# Designing a nanobody against an SCP2 domain-containing protein

The target is an SCP2 domain-containing protein from Alphaproteobacteria.

Target sequence: MEALAEKIKTKVAETGFDNSVKLNCGSDGVITINGSSVSTQDGPADCTISLSKDDLESMIAGELSPTAAFMQGKLKVEGDMSVAMQLSQIL

Starting nanobody, numbered sequentially along the chain: EVQLVESGGGLVQPGGSLTLSCAASGFTISNRIMAWYRQAPGKKRELVAGIISRRDIYYMDSVKGRFTISRDNAKNSVYLQMNSLRAEDTAVYYCATLIPSPSNSRRRIYEILWGQGTLVTVSS

This is the structural model for those sequences.
Amino acid sequence: MEALAEKIKTKVAETGFDNSVKLNCGSDGVITINGSSVSTQDGPADCTISLSKDDLESMIAGELSPTAAFMQGKLKVEGDMSVAMQLSQIL
Amino acid sequence: EVQLVESGGGLVQPGGSLTLSCAASGFTISNRIMAWYRQAPGKKRELVAGIISRRDIYYMDSVKGRFTISRDNAKNSVYLQMNSLRAEDTAVYYCATLIPSPSNSRRRIYEILWGQGTLVTVSS
Repeated sequence: MEALAEKIKTKVAETGFDNSVKLNCGSDGVITINGSSVSTQDGPADCTISLSKDDLESMIAGELSPTAAFMQGKLKVEGDMSVAMQLSQIL
Repeated sequence: EVQLVESGGGLVQPGGSLTLSCAASGFTISNRIMAWYRQAPGKKRELVAGIISRRDIYYMDSVKGRFTISRDNAKNSVYLQMNSLRAEDTAVYYCATLIPSPSNSRRRIYEILWGQGTLVTVSS
């Protein structure tokens, strides 16, 4: 999870992000994004996206389209969907 | 009541073109993910194309370069332009979006809203 958090931190820093999102990979851990801050500590967020660690890795690698992931049910979104879509465009 | 209504399906020869339309009612499509799926007889429903924005568009590999998804927010509609049609494109085409689940107002969990489908037959 820490390696993924570093990759996400790089992408967020390049583009900027104004909201908070929690990426919940279940037993593999969480990644909390708050503005430009990225950590592996659980915390509050405007939106929680639940997905497998493998799908998260594939999205970051550019191998899984965010649009496909949303529509194929690979992502469970709780909270503000607009925040989830903004993050997906950064990744 | 929220719903999606597809139209524009029909019989077309290989190499031909069709434009599918999907009209939304009961909600606005602005800033929503909109998608087209298809289901051929005996096959699973598969994602064909999706659009979040002009810059975030997905196509399945077999339709890239032949199909174009677009939206018209003023008409509350999404379209699928299908060119260079092949026999394997024969299917019922469904419009879809994600809507908030009515059963969980405290956590905004999302589920798929489906249209009724429109049949496209590609045959000589």

All structures and outcomes here are model-based predictions, untested by experiment.

## The three CDR loops

For the binder in complex with the target, Y58I is predicted to be an affinity-reducing change. It replaces an aromatic ring in CDR2 with a smaller, branched side chain. Neither the starting nanobody nor the mutant can be placed reliably on the target, so contacts cannot explain the loss. The starting design remains the parent sequence, on which the next change is made.

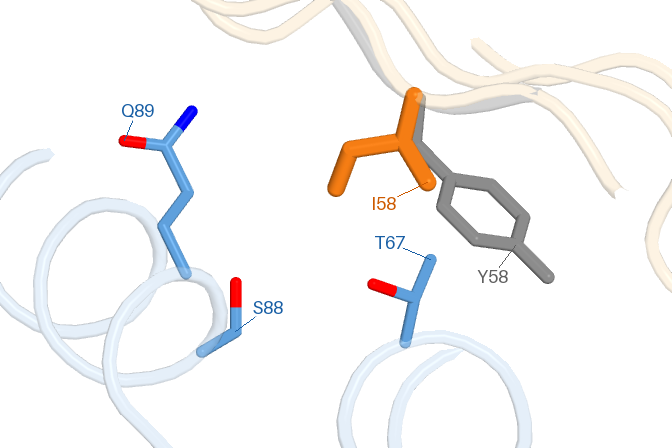
Y58I beside target Thr67, Ser88 and Gln89, with the old binder laid onto the new pose, the old side chain gray, the new one orange and target residues blue. Dashes in these pictures mark polar contacts in a single prediction; the description keeps to bonds found in a majority of the models.

The I33V mutant, set against the parent sequence, is modelled as a roughly equivalent binder. Valine shortens this CDR1 side chain by one carbon while keeping it branched and hydrophobic. The binding geometry is still uncertain, and Ile33 stays.

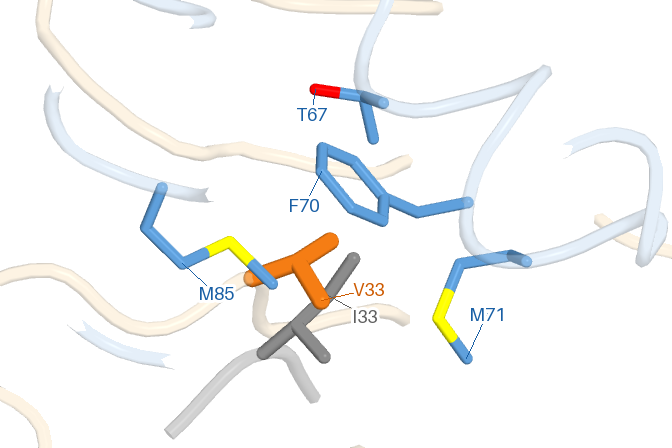
I33V with target Thr67, Phe70, Met71 and Met85.

Once R108K is made, the predicted interaction is preserved much as in the parent sequence. This CDR3 position keeps its positive charge, but neither version has a dependable pose from which to read contacts. The change is not adopted.

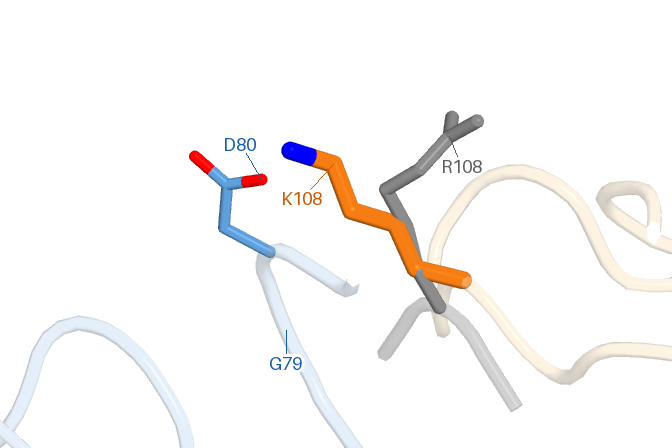
R108K with target Gly79 and Asp80.

For R106P, the prediction is better binding. The nanobody now takes up a defined position on the target, although Pro106, in CDR3, makes no lasting contact with it. Proline restricts the backbone, so it may act indirectly by favoring a loop shape that fits the target. R106P enters the parent sequence.

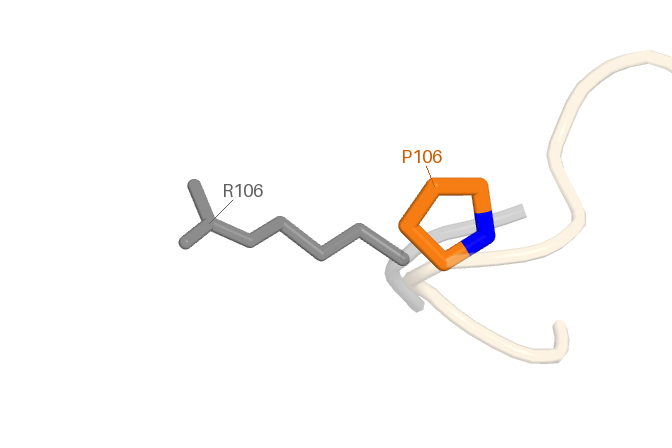
R106P, with no target residue close enough to be drawn.

## Positions 57 and 52 in CDR2

The computed verdict on I57F is reduced binding. Binder Ile57 has no persistent partner on the target, yet with phenylalanine here the pose becomes uncertain. No direct contact accounts for this, though the larger ring might disturb the loop. Ile57 is retained.

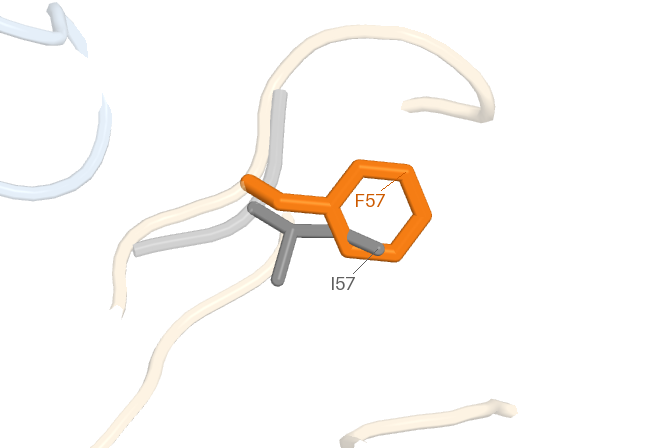
I57F, with no target residue near enough to show.

In the modelled complex, I52D is an affinity-enhancing change. Binder Ile52 rests against Pro66, Thr67 and Phe70 of a target helix, whereas Asp52 only grazes target Thr67 and Gln89. Since hydrophobic contact is given up, packing does not explain the gain. A polar side chain may be a better neighbor for the threonine hydroxyl and glutamine amide. I52D is carried forward.

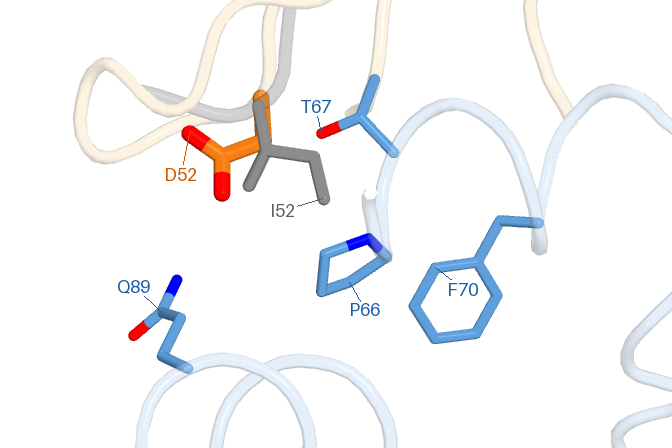
I52D with target Pro66, Thr67, Phe70 and Gln89.

## Along CDR3

Set against the parent sequence, the Y110F mutant is predicted to be a far weaker binder. Binder Tyr110 lies against target Val77 and Met81 and hydrogen-bonds to the backbone of target Gly79 and Met81. Phenylalanine keeps the ring and lacks only the hydroxyl, yet the mutant has no reliable pose. This suggests that hydrogen bonding through the hydroxyl anchors CDR3. Tyr110 stays.

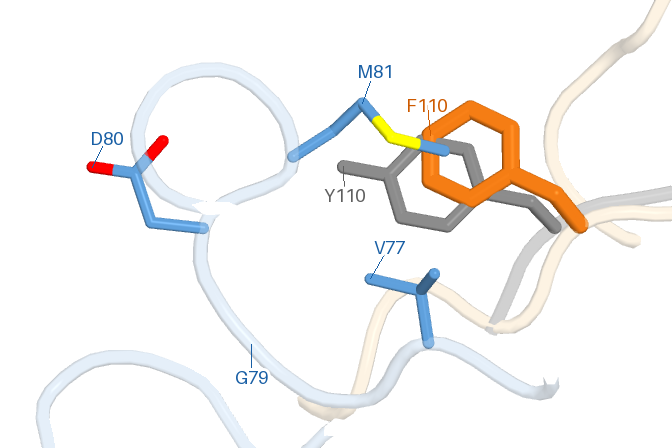
Y110F with target Val77, Gly79, Asp80 and Met81.

Once T97M is made, the modelled interaction is severely undermined. Binder Thr97, at the base of CDR3, just brushes target Met71, and with methionine in its place the complex is no longer well defined. Light contact need not mean spare room: the longer side chain may crowd the interface or distort the loop. The change is discarded.

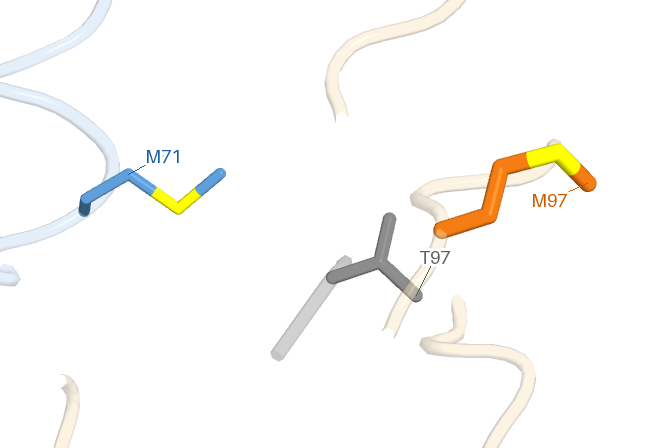
T97M with target Met71.

For I109T, the prediction comes out better. Binder Ile109 makes only glancing contact with Val77 in a target strand, and Thr109 touches both Val77 and the adjacent Glu78 just as lightly. Such faint contacts say little about the cause, but a smaller, polar side chain plausibly suits a site beside a charged glutamate. I109T joins the parent sequence.

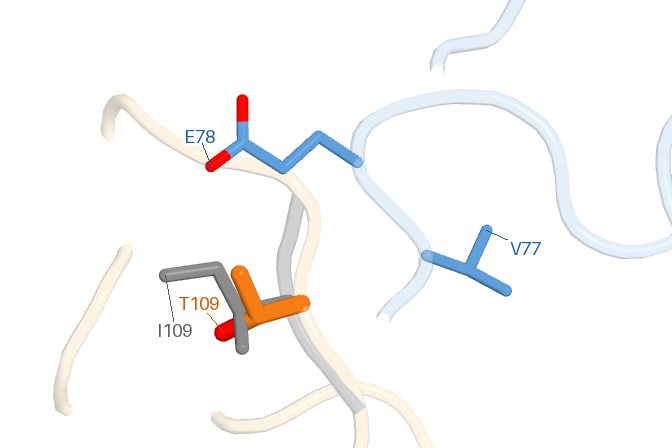
I109T with target Val77 and Glu78.

## CDR2 and the interface tyrosines

The computed verdict on D56F is greatly reduced binding. Binder Asp56, in CDR2, hydrogen-bonds to target Ser65 and Thr67, including the backbone of the latter, where a loop runs into a helix. A carboxylate suits the hydroxyls and free backbone amides of such a site. The phenylalanine side chain cannot make these bonds, which probably explains why the mutant finds no settled position. Asp56 is kept.

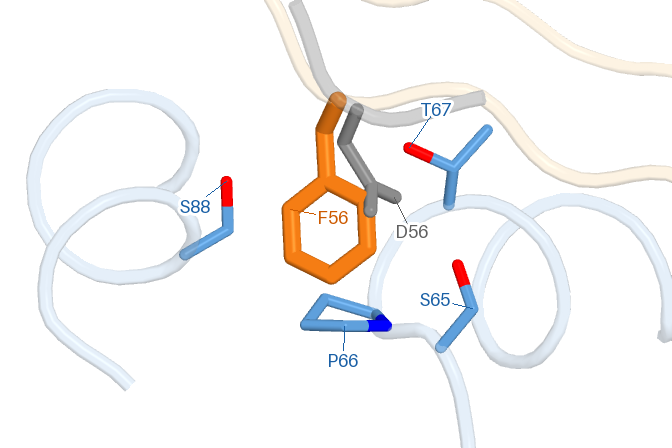
D56F with target Ser65, Pro66, Thr67 and Ser88.

For the complex, G50Q is predicted to be a strongly affinity-reducing change. Binder Gly50, at the start of CDR2, is in marginal contact with target Thr67, while the glutamine mutant cannot be placed with confidence. The absence of a side chain may be what lets the target helix approach. Gly50 remains.

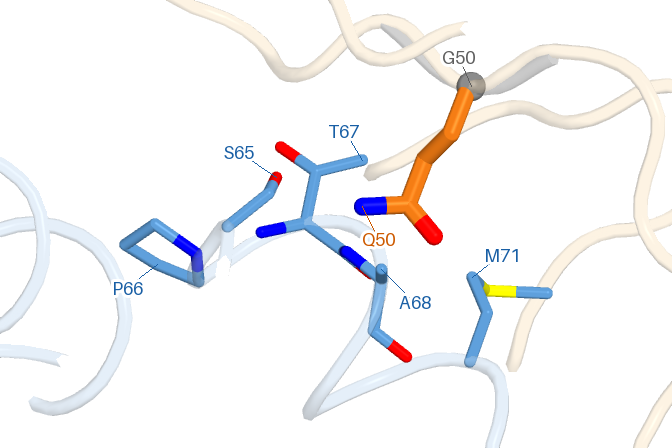
G50Q laid onto the earlier design's pose, with target Ser65, Pro66, Thr67, Ala68 and Met71.

The Y110V mutant, compared with the parent sequence, is expected to be a much weaker binder. Valine has neither the ring that meets target Val77 and Met81 nor a hydroxyl to offer the target backbone, and no clear pose emerges. Taken with Y110F, this implies that hydrophobic character alone is insufficient at this CDR3 position. Tyr110 again stays.

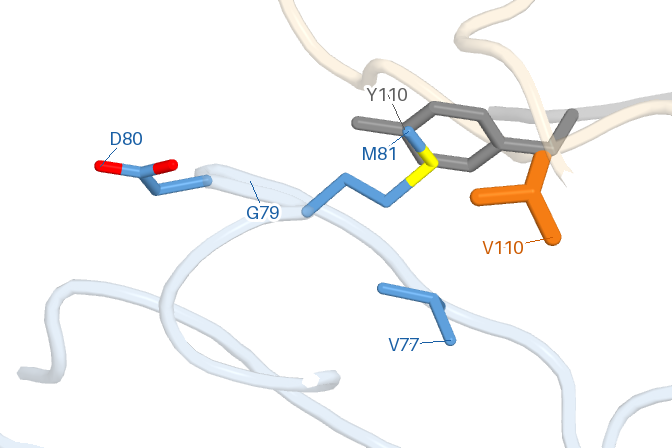
Y110V with target Val77, Gly79, Asp80 and Met81.

With Y58A in place, the predicted interaction is badly undermined. In the parent sequence, Tyr58 of CDR2 leans on target Ser65 and Ala68. Alanine removes the ring, and the binding mode becomes uncertain. Isoleucine also fares worse here in the starting design, so the position seems to need the reach or flat face of tyrosine, which is retained.

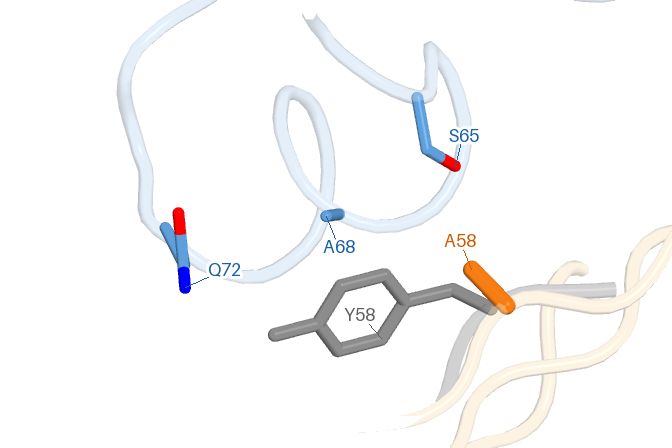
Y58A laid onto the earlier design's pose, with target Ser65, Ala68 and Gln72.

## Around target Gly79, Met71 and Gln89

For R108Q, the predicted result is better binding. Arg108 of CDR3 sits against target Gly79, and their backbones share a hydrogen bond. Gln108 loses the packing but keeps the bond, and neighboring binder Arg107 gains a hydrogen bond to target Thr48. Removing one of two adjacent positive charges may help Arg107 settle. That would fit the neutral result of R108K, which keeps the charge, although that mutant has an earlier parent sequence. R108Q is carried forward.

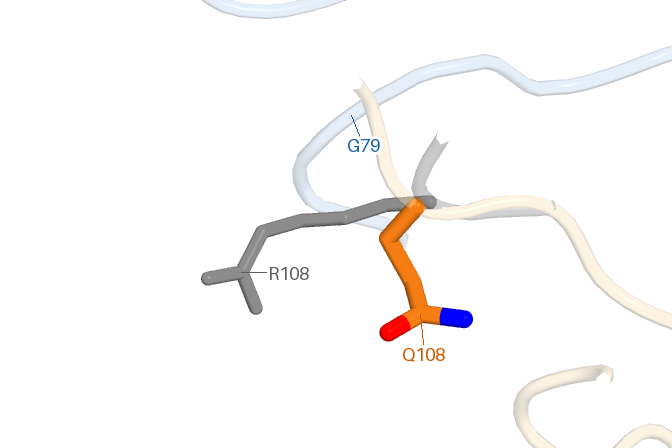
R108Q with target Gly79.

The modelled verdict on A35L is sharply reduced binding. Binder Ala35, at the end of CDR1, fits against target Met71, whereas the leucine mutant has no trustworthy pose. Alanine probably leaves a hollow for the methionine, and leucine would fill it. This echoes T97M, which adds bulk beside the same target residue. Ala35 stays.

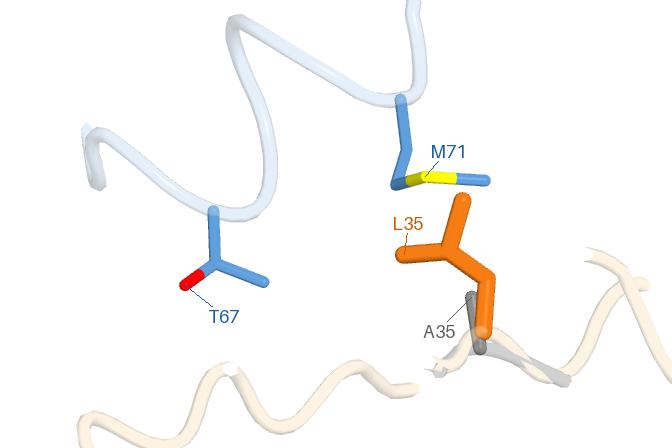
A35L laid onto the earlier design's pose, with target Thr67 and Met71.

In the predicted complex, D52E is an essentially affinity-neutral change. In the current parent sequence, Asp52 of CDR2 hydrogen-bonds to target Gln89. Glu52 keeps that bond and also rests against target Thr67. Nearby, binder Asp56 gains packing and a hydrogen bond with target Gln89 but loses its bonds to target Ser65 and the Thr67 backbone, and binder Ile33 loses contact with Thr67. The gains and losses appear to cancel, and Asp52 is kept.

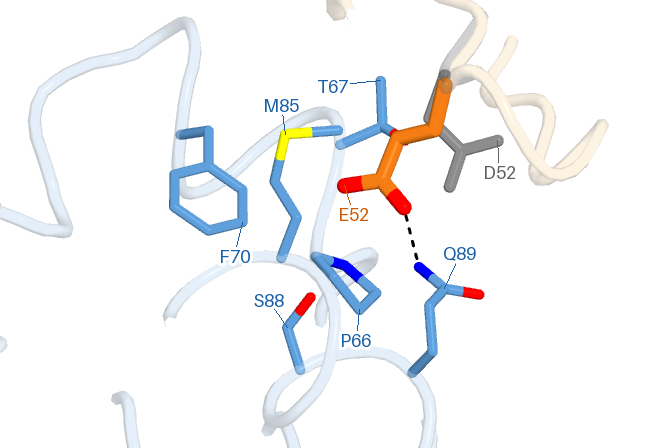
D52E with target Pro66, Thr67, Phe70, Met85, Ser88 and Gln89.

## The interface as a whole

The best design combines I52D, R106P, R108Q and I109T. It is predicted to bind far better than the starting nanobody, although confidence in its modelled interface is only moderate.

Final sequence: EVQLVESGGGLVQPGGSLTLSCAASGFTISNRIMAWYRQAPGKKRELVAGIDSRRDIYYMDSVKGRFTISRDNAKNSVYLQMNSLRAEDTAVYYCATLIPSPSNSPRQTYEILWGQGTLVTVSS

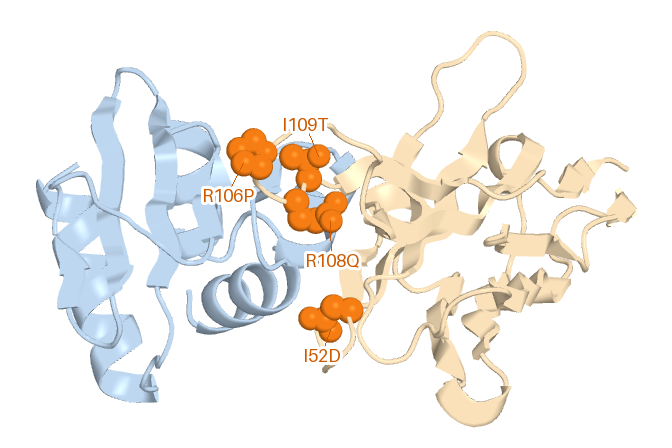
The whole final complex, with the target pale blue, the binder pale orange and the side chains that differ from the start as orange spheres.

The predictions favor a binder that offers a hydrophobic cradle to the target helix bearing Phe70 and Met71. Binder Ile33, Ala35 and Leu98 gather around Met71 together with framework Tyr37 and Leu47, and Tyr37 also hydrogen-bonds to its backbone. Small residues are preferred at binder positions 35, 50 and 97, apparently to leave room for this helix.

Around the cradle, the favored contacts are largely polar. In CDR2, Asp56 bonds to target Ser65 and Thr67, while Arg54 and an acidic residue at 52 engage target Gln89, and Tyr58 covers target Ser65 and Ala68. In CDR3, Tyr110 supplies both ring and hydroxyl to the target stretch from Val77 to Met81. Binder Arg107 bonds to target Thr48 and the backbone of Ala45, Asp46 and Glu78, and the backbone of binder Gln108 pairs with target Gly79. Proline at 106 and threonine at 109 are favored despite little or no direct contact. The roles of binder positions 37, 47, 54, 98 and 107 rest on modelled contacts alone, since no mutant alters them.

The predictions weigh against adding bulk at binder positions 35, 50, 57 or 97, replacing Asp56 with a hydrophobic ring, or trimming either Tyr58 or Tyr110.